# A helical minibinder against an Actinomycetota cyclic nucleotide-binding domain

The chemical problem at this site was to cover a long, largely helical surface where aliphatic and aromatic side chains lie among charged and polar ones. Burying nonpolar surface generally favors association, while burying a polar group costs energy unless it finds a partner. The target was a cyclic nucleotide-binding domain-containing protein from Actinomycetota, possibly just one domain of it, and the binder was a two-helix protein of 63 residues.

Target sequence: MTTATLHDSVAAHRFVDGLTPAHIDVLVGMARFGEYPAGTWVALRGDAADTFHLVLEGRFAIEVAAAGRDPLVVATVHPGEVLGWSWMLAPHVWHFDVLTLDHTRTIAIDGAALRAACRGDHDLGYEVSHRLARVIASRLEGTRLQLMDVYGQPR

Starting binder: MSRKEKIKIVKYYIKILLRFLIMMIEMRAAGGGVSPEKRKEFKELKKEVKEGRKKFKEIEKDR

Folding the sequences together gives this model.
């Protein structure tokens, strides 16, 4: 079995599409492989959030406590997607609980290092923040549809 | 517009997107039991998000 290098895994991930080779190298320098068995709580609400994950295999569930009921799964995160945006803006804490549904592999990027790199290189900072905004906007559309099921407010 | 100025606009947009997303998730978790004040706050934040999206798209054109 052949394991892709860290660089190859980063370069192939959708999040970095269109970044320069130099910027990809910067990301690789602050990254490591992350690996989690199924059923692992990788984040709890309120925990320090200084890891940005590019998902390679497996799935995360993002959960929130529901009034008097089982936790609500508000999103699932799949291979080719990303997890974590609180590393970018203070306070740097997880806002939700995050659980692996499967054996999950990620590229785990040091959020503090990435934040510092974005401050020092505004081209990188723009590219990363712009991509993250699109990720959050996409997540929001799925949540809007789910909210319409509860409150009946179209649009 | 400089990259630094664009980043400020994008970070502000991220901030309001996150506020709106968190509010939507909280309202969903409440199962329909939110106050009129919360519903008004939701509508106001939705407008803020729409305005932020417009400015974000303007930045994309100005690459």
């Amino acid at each position: 079995m052949t394991t892709a290098t860290l660089h190859d895994s980063v370069a192939a991930h959708r999040f970095v599409d269109g970044l320069t080779p130099a910027h990809i190298d910067v990301l690789v320098g602050m990254a490591r492989f992350g690996e989690y068995p199924a059923g692992t709580w990788v984040a709890l609400r309120g925990d320090a959030a200084d890891t940005f994950h590019l998902v390679l295999e497996g799935r995360f569930a993002i959960e929130v406590a529901a009034a008097g009921r089982d936790p609500l799964v508000v999103a699932t995160v799949h291979p080719g997607e990303v997890l974590g945006w609180s590393w970018m803006l203070a306070p740097h804490v997880w806002h939700f609980d995050v659980l692996t549904l499967d054996h999950t592999r990620t590229i785990a990027i040091d959020g503090a290092a990435l934040r510092a790199a974005c401050r020092g290189d505004h081209d990188l900072g723009y590219e990363v923040s712009h991509r993250l905004a699109r990720v959050i906007a996409s997540r929001l559309e799925g949540t809007r549809l789910q909210l319409m099921d509860v409150y009946g407010q179209p649009r | 517009m400089s990259r630094k100025e664009k980043i400020k606009i994008v970070k502000y947009y991220i901030k309001i997107l996150l506020r709106f997303l968190i509010m939507m998730i909280e309202m969903r978790a409440a199962g329909g039991g939110v106050s009129p004040e919360k519903r008004k706050e939701f509508k106001e934040l939705k407008k803020e998000v729409k305005e932020g999206r417009k400015k974000f798209k303007e930045i994309e054109k100005d690459r």

All structures and effects described here came from computational prediction, and none was measured. Each design was made from, and compared with, the best one so far, called the template. Residues mentioned with numbers up to 63 belong to the binder, and those with higher numbers to the target.

## Along the first helix

The predicted outcome of L17A/K50Y/R63I was a loss of binding strength. Binder Leu17 had lain against target Ala133, Ile136 and Ala137, whereas alanine touched only Leu140. Tyr50 merely grazed Arg144, and Ile63 gave up a salt bridge to Glu127. Poorer filling of the nonpolar patch under position 17 was a plausible cause, though it was not isolated.

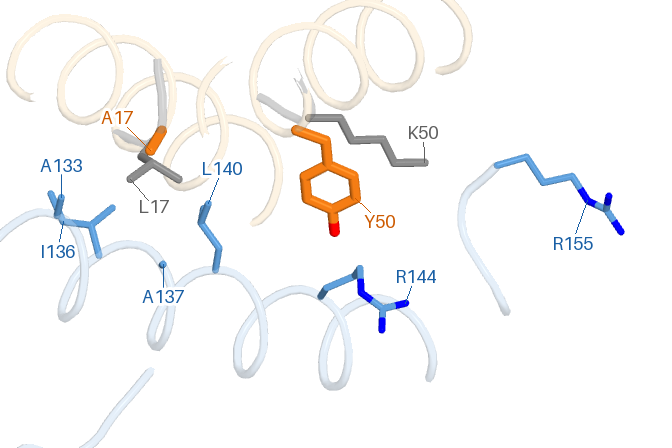
L17A/K50Y near target Ala133, Ile136, Ala137, Leu140 and Arg144, with old side chains gray, new ones orange and target residues blue. These views use one predicted model apiece and draw its polar contacts as dashes; only those that persist from model to model count as bonds in the text.

R3D/K11V neither helped nor hurt predicted binding. Asp3 replaced a salt bridge to target Asp123 with a nearby like charge, and Val11 hardly reached Leu89. Binder Arg63 picked up Asp123 and Lys15 picked up Leu89, which may have compensated.

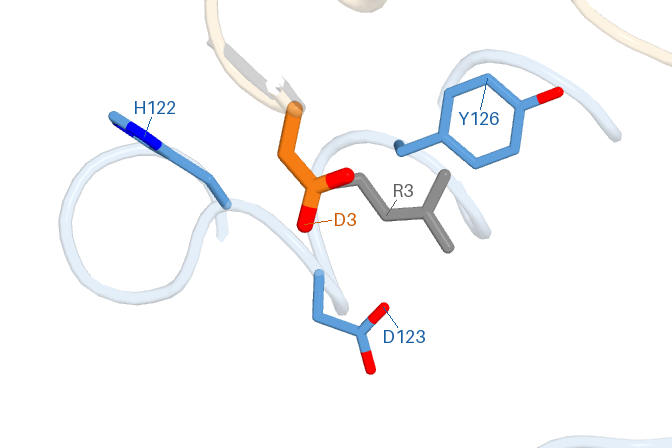
R3D beside target His122, Asp123 and Tyr126.

With I14V/I22L swapped in, the model gave a weaker binder. Ile14 had touched target Leu89, Ser129, Ala133 and Ile136. The shorter valine gained Met88 but lost Ser129 and Ile136, while Leu22 preserved the contacts with His95 and Phe96. This suggested that position 14 needed reach.

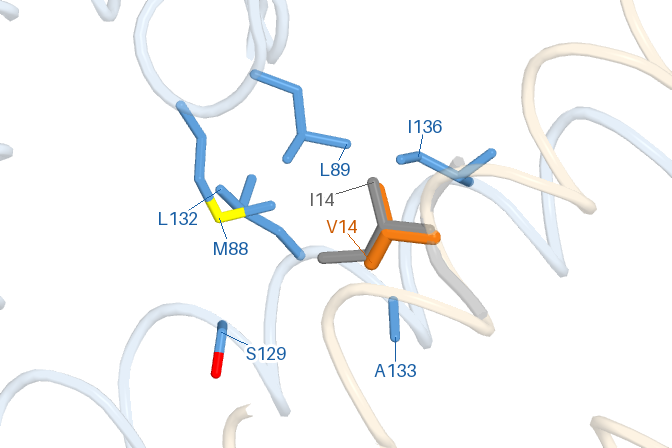
I14V among target Met88, Leu89, Ser129, Ala133 and Ile136.

The predicted effect of I7V/R28L was stronger binding. Arg28 had touched target Leu72 and hydrogen-bonded to Gln146. Leucine still touched both, added Leu147 and Val150, and made a backbone hydrogen bond to Arg69, while Val7 only shed a contact with His122. A nonpolar side chain probably suited this leucine- and valine-lined patch better than a charge, although the mutations were not separated. This design became the template.

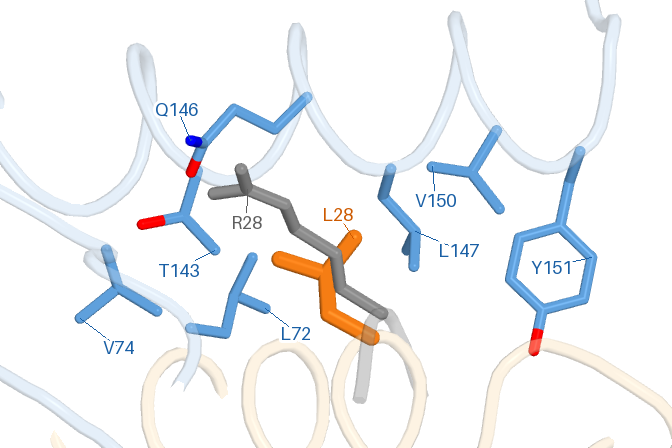
R28L with target Leu72, Gln146, Leu147 and Val150.

## Around target Trp85 and His95

For L18E/K47Q, the computed outcome was essentially unchanged binding, so the template stayed. Binder Leu18 had rested on target Trp85 and Ile136, and glutamate instead hydrogen-bonded to Trp85 and Ser86. Those bonds may have repaid the lost packing. Position 47 had no lasting target contact with either side chain.

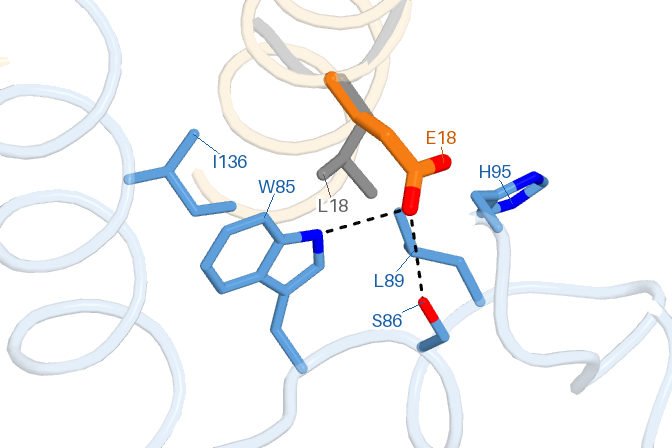
L18E near target Trp85, Ser86 and Ile136.

Binding was modelled for R3Q/I22T/V34A and came out about level. Gln3 exchanged the salt bridge with target Asp123 for a hydrogen bond, Thr22 let go of His95, and Ala34 settled against Tyr151 with a backbone hydrogen bond. Small gains and losses may have cancelled.

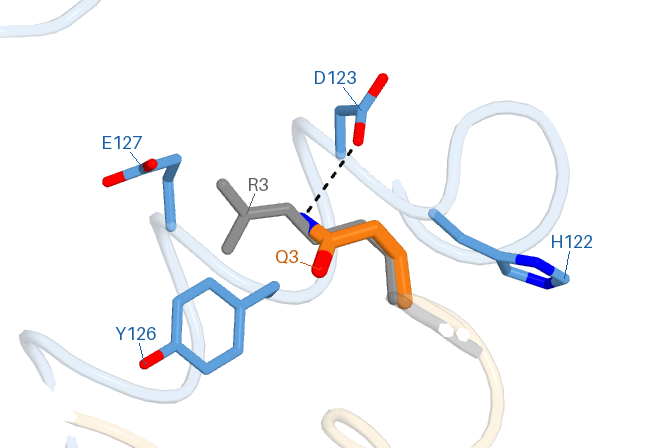
R3Q beside target His122, Asp123 and Tyr126.

Swapping in L21Q/M27A left a binder predicted to be weaker. Leu21 had spanned target Trp85, Leu140 and Thr143, of which glutamine retained only Leu140. Ala27 lost methionine's packing on Leu147 and backbone hydrogen bond to Tyr151, and binder Phe42 also left Leu147. Both mutations removed nonpolar bulk from the interface, so either could have been responsible.

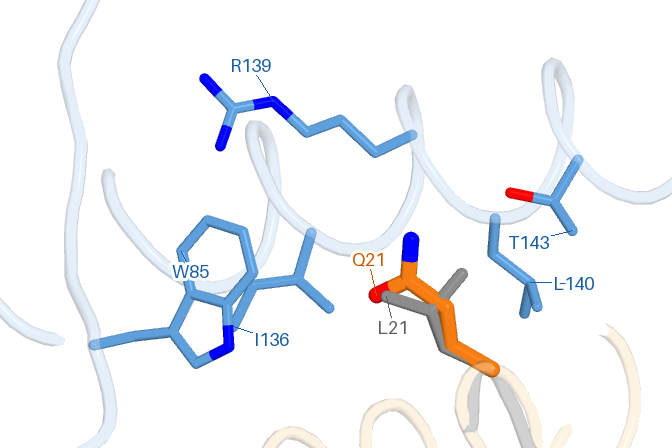
L21Q with target Trp85, Leu140 and Thr143.

K6R/L18V/M27H was expected to weaken binding. Arg6 stayed on target Tyr126, and Val18 on Trp85 and Ile136. His27 still touched Leu147 but lost the backbone bond to Tyr151, and binder Phe42 again came away from Leu147. The lost contacts pointed tentatively to the more polar residue at 27.

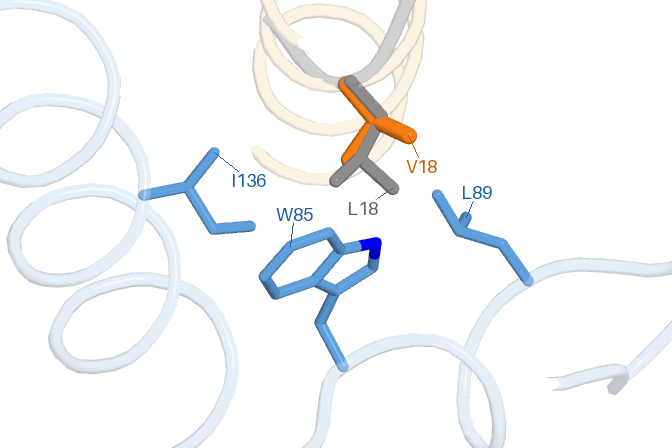
L18V with target Trp85, Leu89 and Ile136.

## The target helix carrying Tyr126 and His130

The predicted outcome of K6L/V10D/I14F was a large loss, with the binder in a different pose. Positions 6, 10 and 14 had faced the region of target Tyr126, Ser129 and Ala133. Now Leu6 met Leu72, Asp10 hydrogen-bonded to Gln146, and Phe14 lay by Leu140 and Leu147. A buried charge at 10 or a rigid ring at 14 may have been incompatible with the original fit.

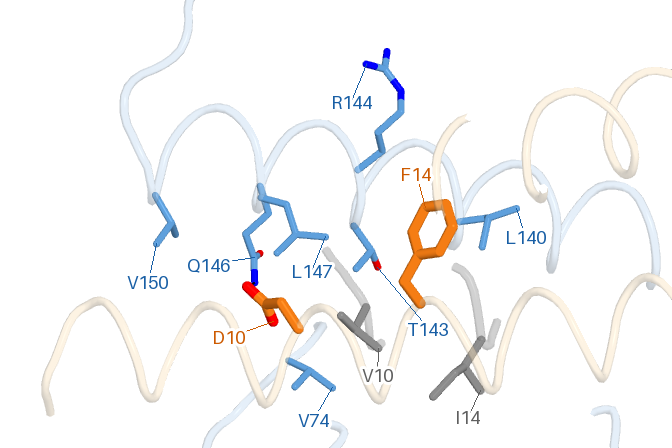
I14F/V10D near target Leu140, Thr143, Arg144, Gln146 and Leu147, with the old binder laid onto the new pose.

V10Q/I22T/F56L hurt binding in the model. Gln10 kept valine's partners and added a hydrogen bond to the backbone of target Tyr126. Leu56 lost the phenylalanine's packing on His130, Ala133 and Arg134, and binder Glu60 lost its salt bridge to Arg134. Thr22 again left His95, but it had been tolerated earlier, making the missing ring the more likely culprit.

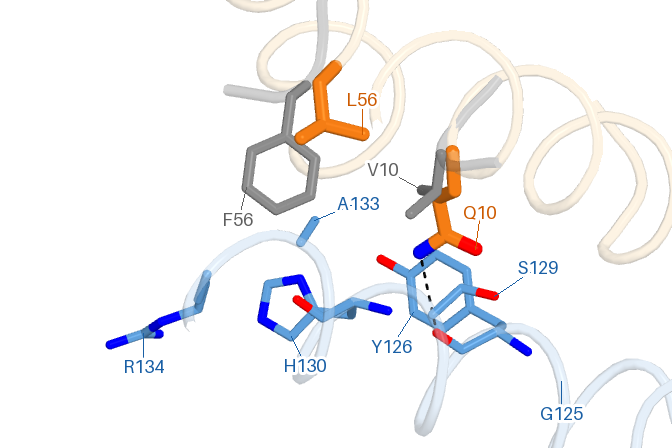
V10Q/F56L with target Tyr126, Ser129, His130, Ala133 and Arg134.

With M27E/E60Y, the binder ended up weaker by prediction. Glu27 scarcely touched target Tyr151, and both it and binder Phe42 were off Leu147. Tyr60 lay against His130 but lacked glutamate's hydrogen bond to it and salt bridge to Arg134. The design probably suffered from adding a charge by a nonpolar patch, removing a paired one, or both.

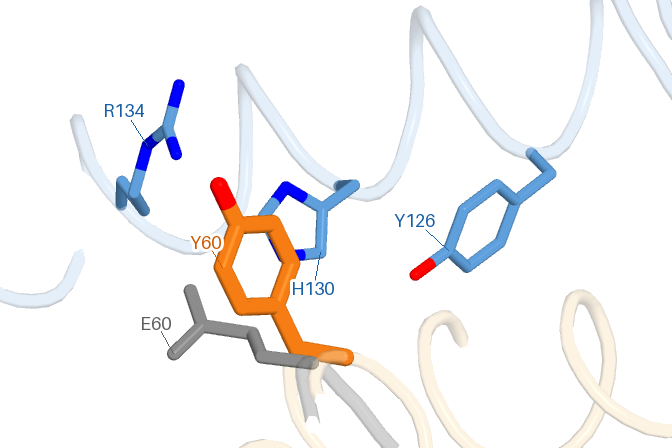
E60Y beside target Tyr126, His130 and Arg134.

## The edges near target Tyr151 and His122

M27F/R63Q was predicted to make binding neither stronger nor weaker. Phe27 left target Leu147 but packed against Tyr151 and kept the backbone bond, and binder Phe42 held its contact. A large nonpolar residue thus seemed acceptable at 27. Gln63 lost the Glu127 salt bridge at no apparent cost.

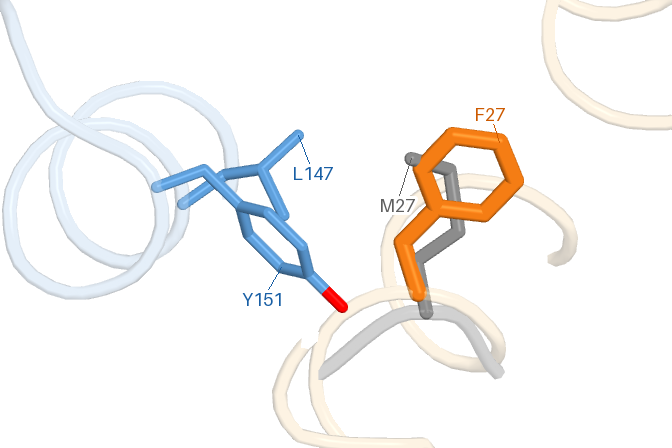
M27F with target Leu147 and Tyr151.

The computed outcome of K4M/K15R was no real change. Met4 touched target His122 as lysine had, and Arg15 leaned more firmly on Leu89, while binder Lys11 left Met88. These long, flexible side chains appeared interchangeable with the originals.

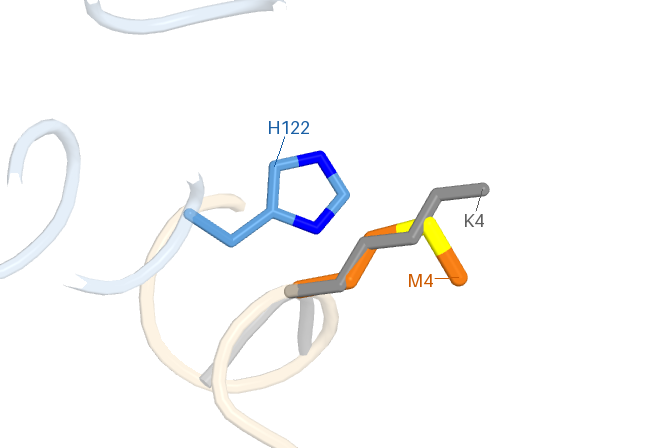
K4M beside target His122.

When K4A/L28F/E60N was evaluated, predicted binding fell. Ala4 still touched target His122. Phe28 kept Leu72 and Leu147 but traded Gln146, Val150 and the Arg69 backbone bond for Tyr151 and Gly152, while binder Met27 and Phe42 lost Leu147. Neutral Asn60 kept the hydrogen bond to His130 but not the Arg134 salt bridge. Either region could have accounted for the decline.

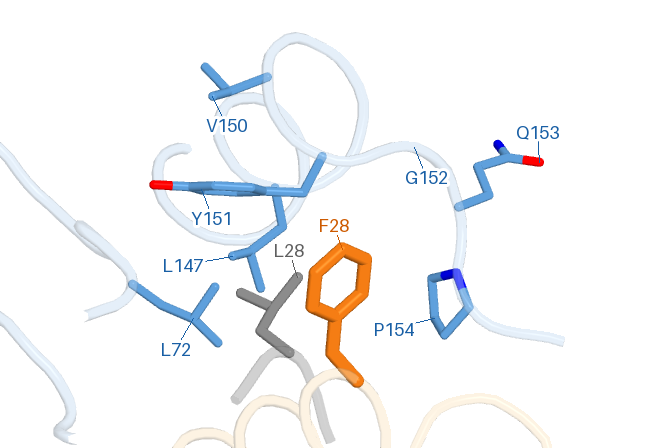
L28F among target Leu72, Leu147, Val150, Tyr151 and Gly152.

Introducing K15P/L21R/L28F gave a far weaker predicted binder in a different pose. Pro15 and Arg21 had no stable target contacts, and Phe28 moved all the way to Tyr126. Proline tends to disrupt a helix, and arginine put a charge where leucine had covered Trp85 and Leu140. Either might have undone the original arrangement.

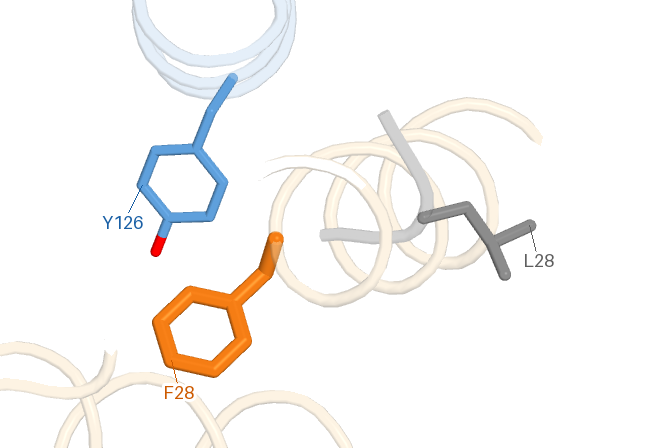
L28F by target Tyr126, with the old binder laid onto the new pose.

## The middle of the interface and its flanks

The modelled effect of V10A/L21I was weaker binding. Ala10 kept target Ser129 but lost Tyr126. Ile21 kept Leu140 and gained Ile136, but lost Trp85 and Thr143. Both side chains stayed nonpolar, so size and branching probably mattered as well as hydrophobicity.

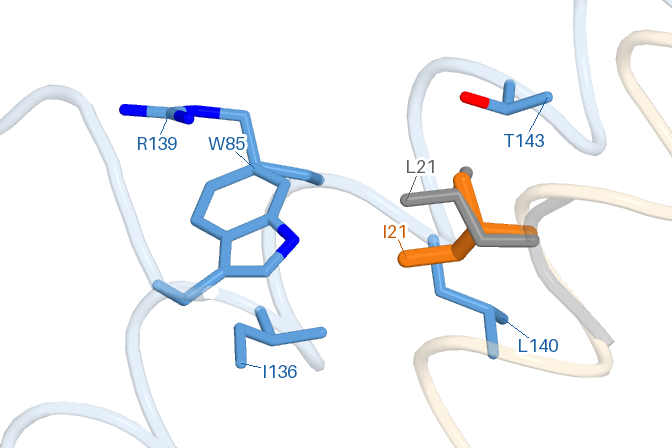
L21I with target Trp85, Ile136, Leu140 and Thr143.

For K4Y/L18V/L28F, the predicted outcome was binding much like the template's. Tyr4 and Val18 kept their predecessors' partners. Phe28 again shifted toward target Tyr151, and binder Met27 lost its contacts with Leu147 and Tyr151, though Phe42 held on. Phenylalanine at 28 could therefore be accommodated, which made the missing Glu60 salt bridge a stronger suspect in K4A/L28F/E60N.

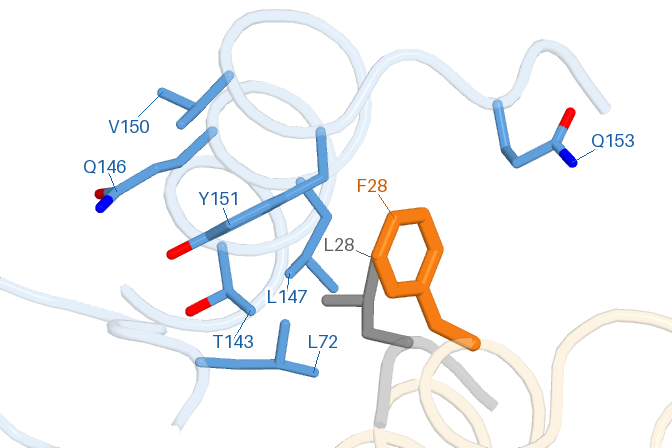
L28F among target Leu72, Gln146, Leu147, Val150, Tyr151 and Gln153.

R3T/F20S neither helped nor hurt computed binding. Thr3 touched only target His122, further evidence that the Asp123 salt bridge was dispensable. Ser20 still touched Leu140, so the phenylalanine ring had apparently contributed little.

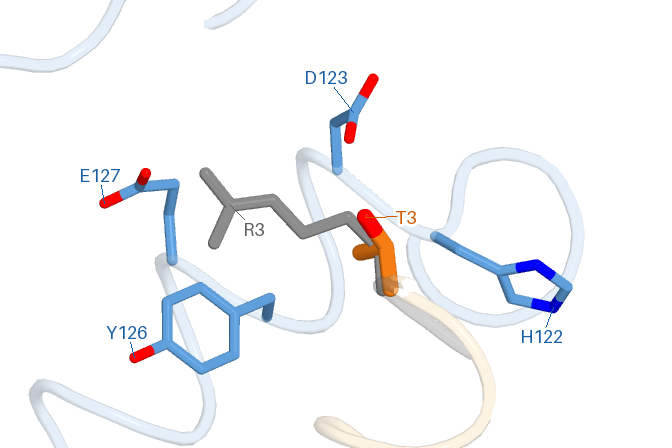
R3T beside target His122, Asp123 and Tyr126.

With I14M/L18E/M24Q in place, the model gave a stronger binder. Met14 kept all of isoleucine's partners and extended to target Met88 and Leu132. Glu18 gave up Ile136 but hydrogen-bonded to Trp85, Ser86 and His95. Gln24 lost Thr143, stayed against Leu140, Arg144 and Leu147, and added a hydrogen bond to the Arg144 backbone. Since L18E had earlier been neutral, the gain may have come from Met14, Gln24 or the combination. These mutations were carried forward.

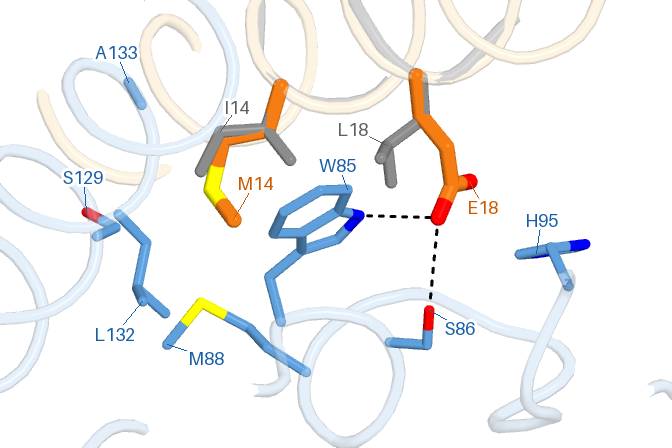
I14M/L18E with target Trp85, Ser86, Met88, His95, Ser129, Leu132 and Ala133.

## The interface as a whole

The best design overall carried I7V/I14M/L18E/M24Q/R28L. It was predicted to bind better than the starting binder, and its interface was modelled with confidence.

Final binder: MSRKEKVKIVKYYMKILERFLIMQIEMLAAGGGVSPEKRKEFKELKKEVKEGRKKFKEIEKDR

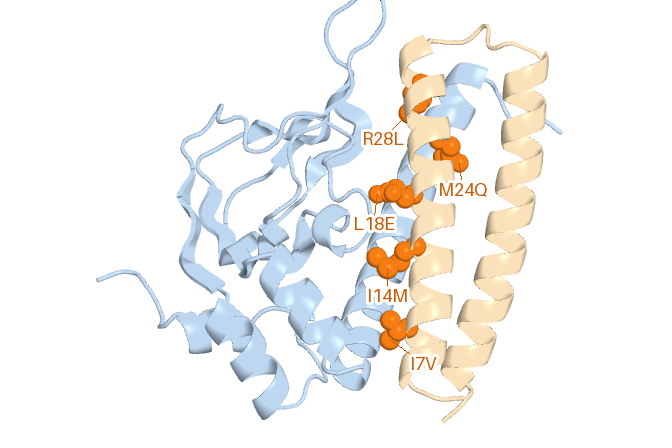
The final complex, with the target pale blue, the binder pale orange and side chains that differ from the start as orange spheres.

The predictions favored a well-fitted nonpolar stripe along the binder's first helix, although combined mutations left individual contributions uncertain. It consisted of Val10 on target Tyr126, a long, flexible Met14 reaching Met88 and Leu132, Leu17 on Ala133 and Ile136, and Leu21 between Trp85 and Leu140. Near target Leu147 and Tyr151, they favored leucine at 28 and methionine or phenylalanine at 27, with binder Phe42 kept on Leu147.

Polar side chains fitted where they had partners: Glu18 by target Trp85, Ser86 and His95, Gln24 by the Arg144 backbone, and Glu60 by His130 and Arg134, alongside the ring of binder Phe56. Binder positions 3, 4, 20 and 63 appeared permissive.

The predictions argued against shrinking residues 10, 14, 17 or 56, replacing Leu21, putting small or polar residues at 27, and removing the charge at 60. The largest predicted losses came with designs that put a charge into the stripe together with a bulky ring at 14 or a proline within the helix.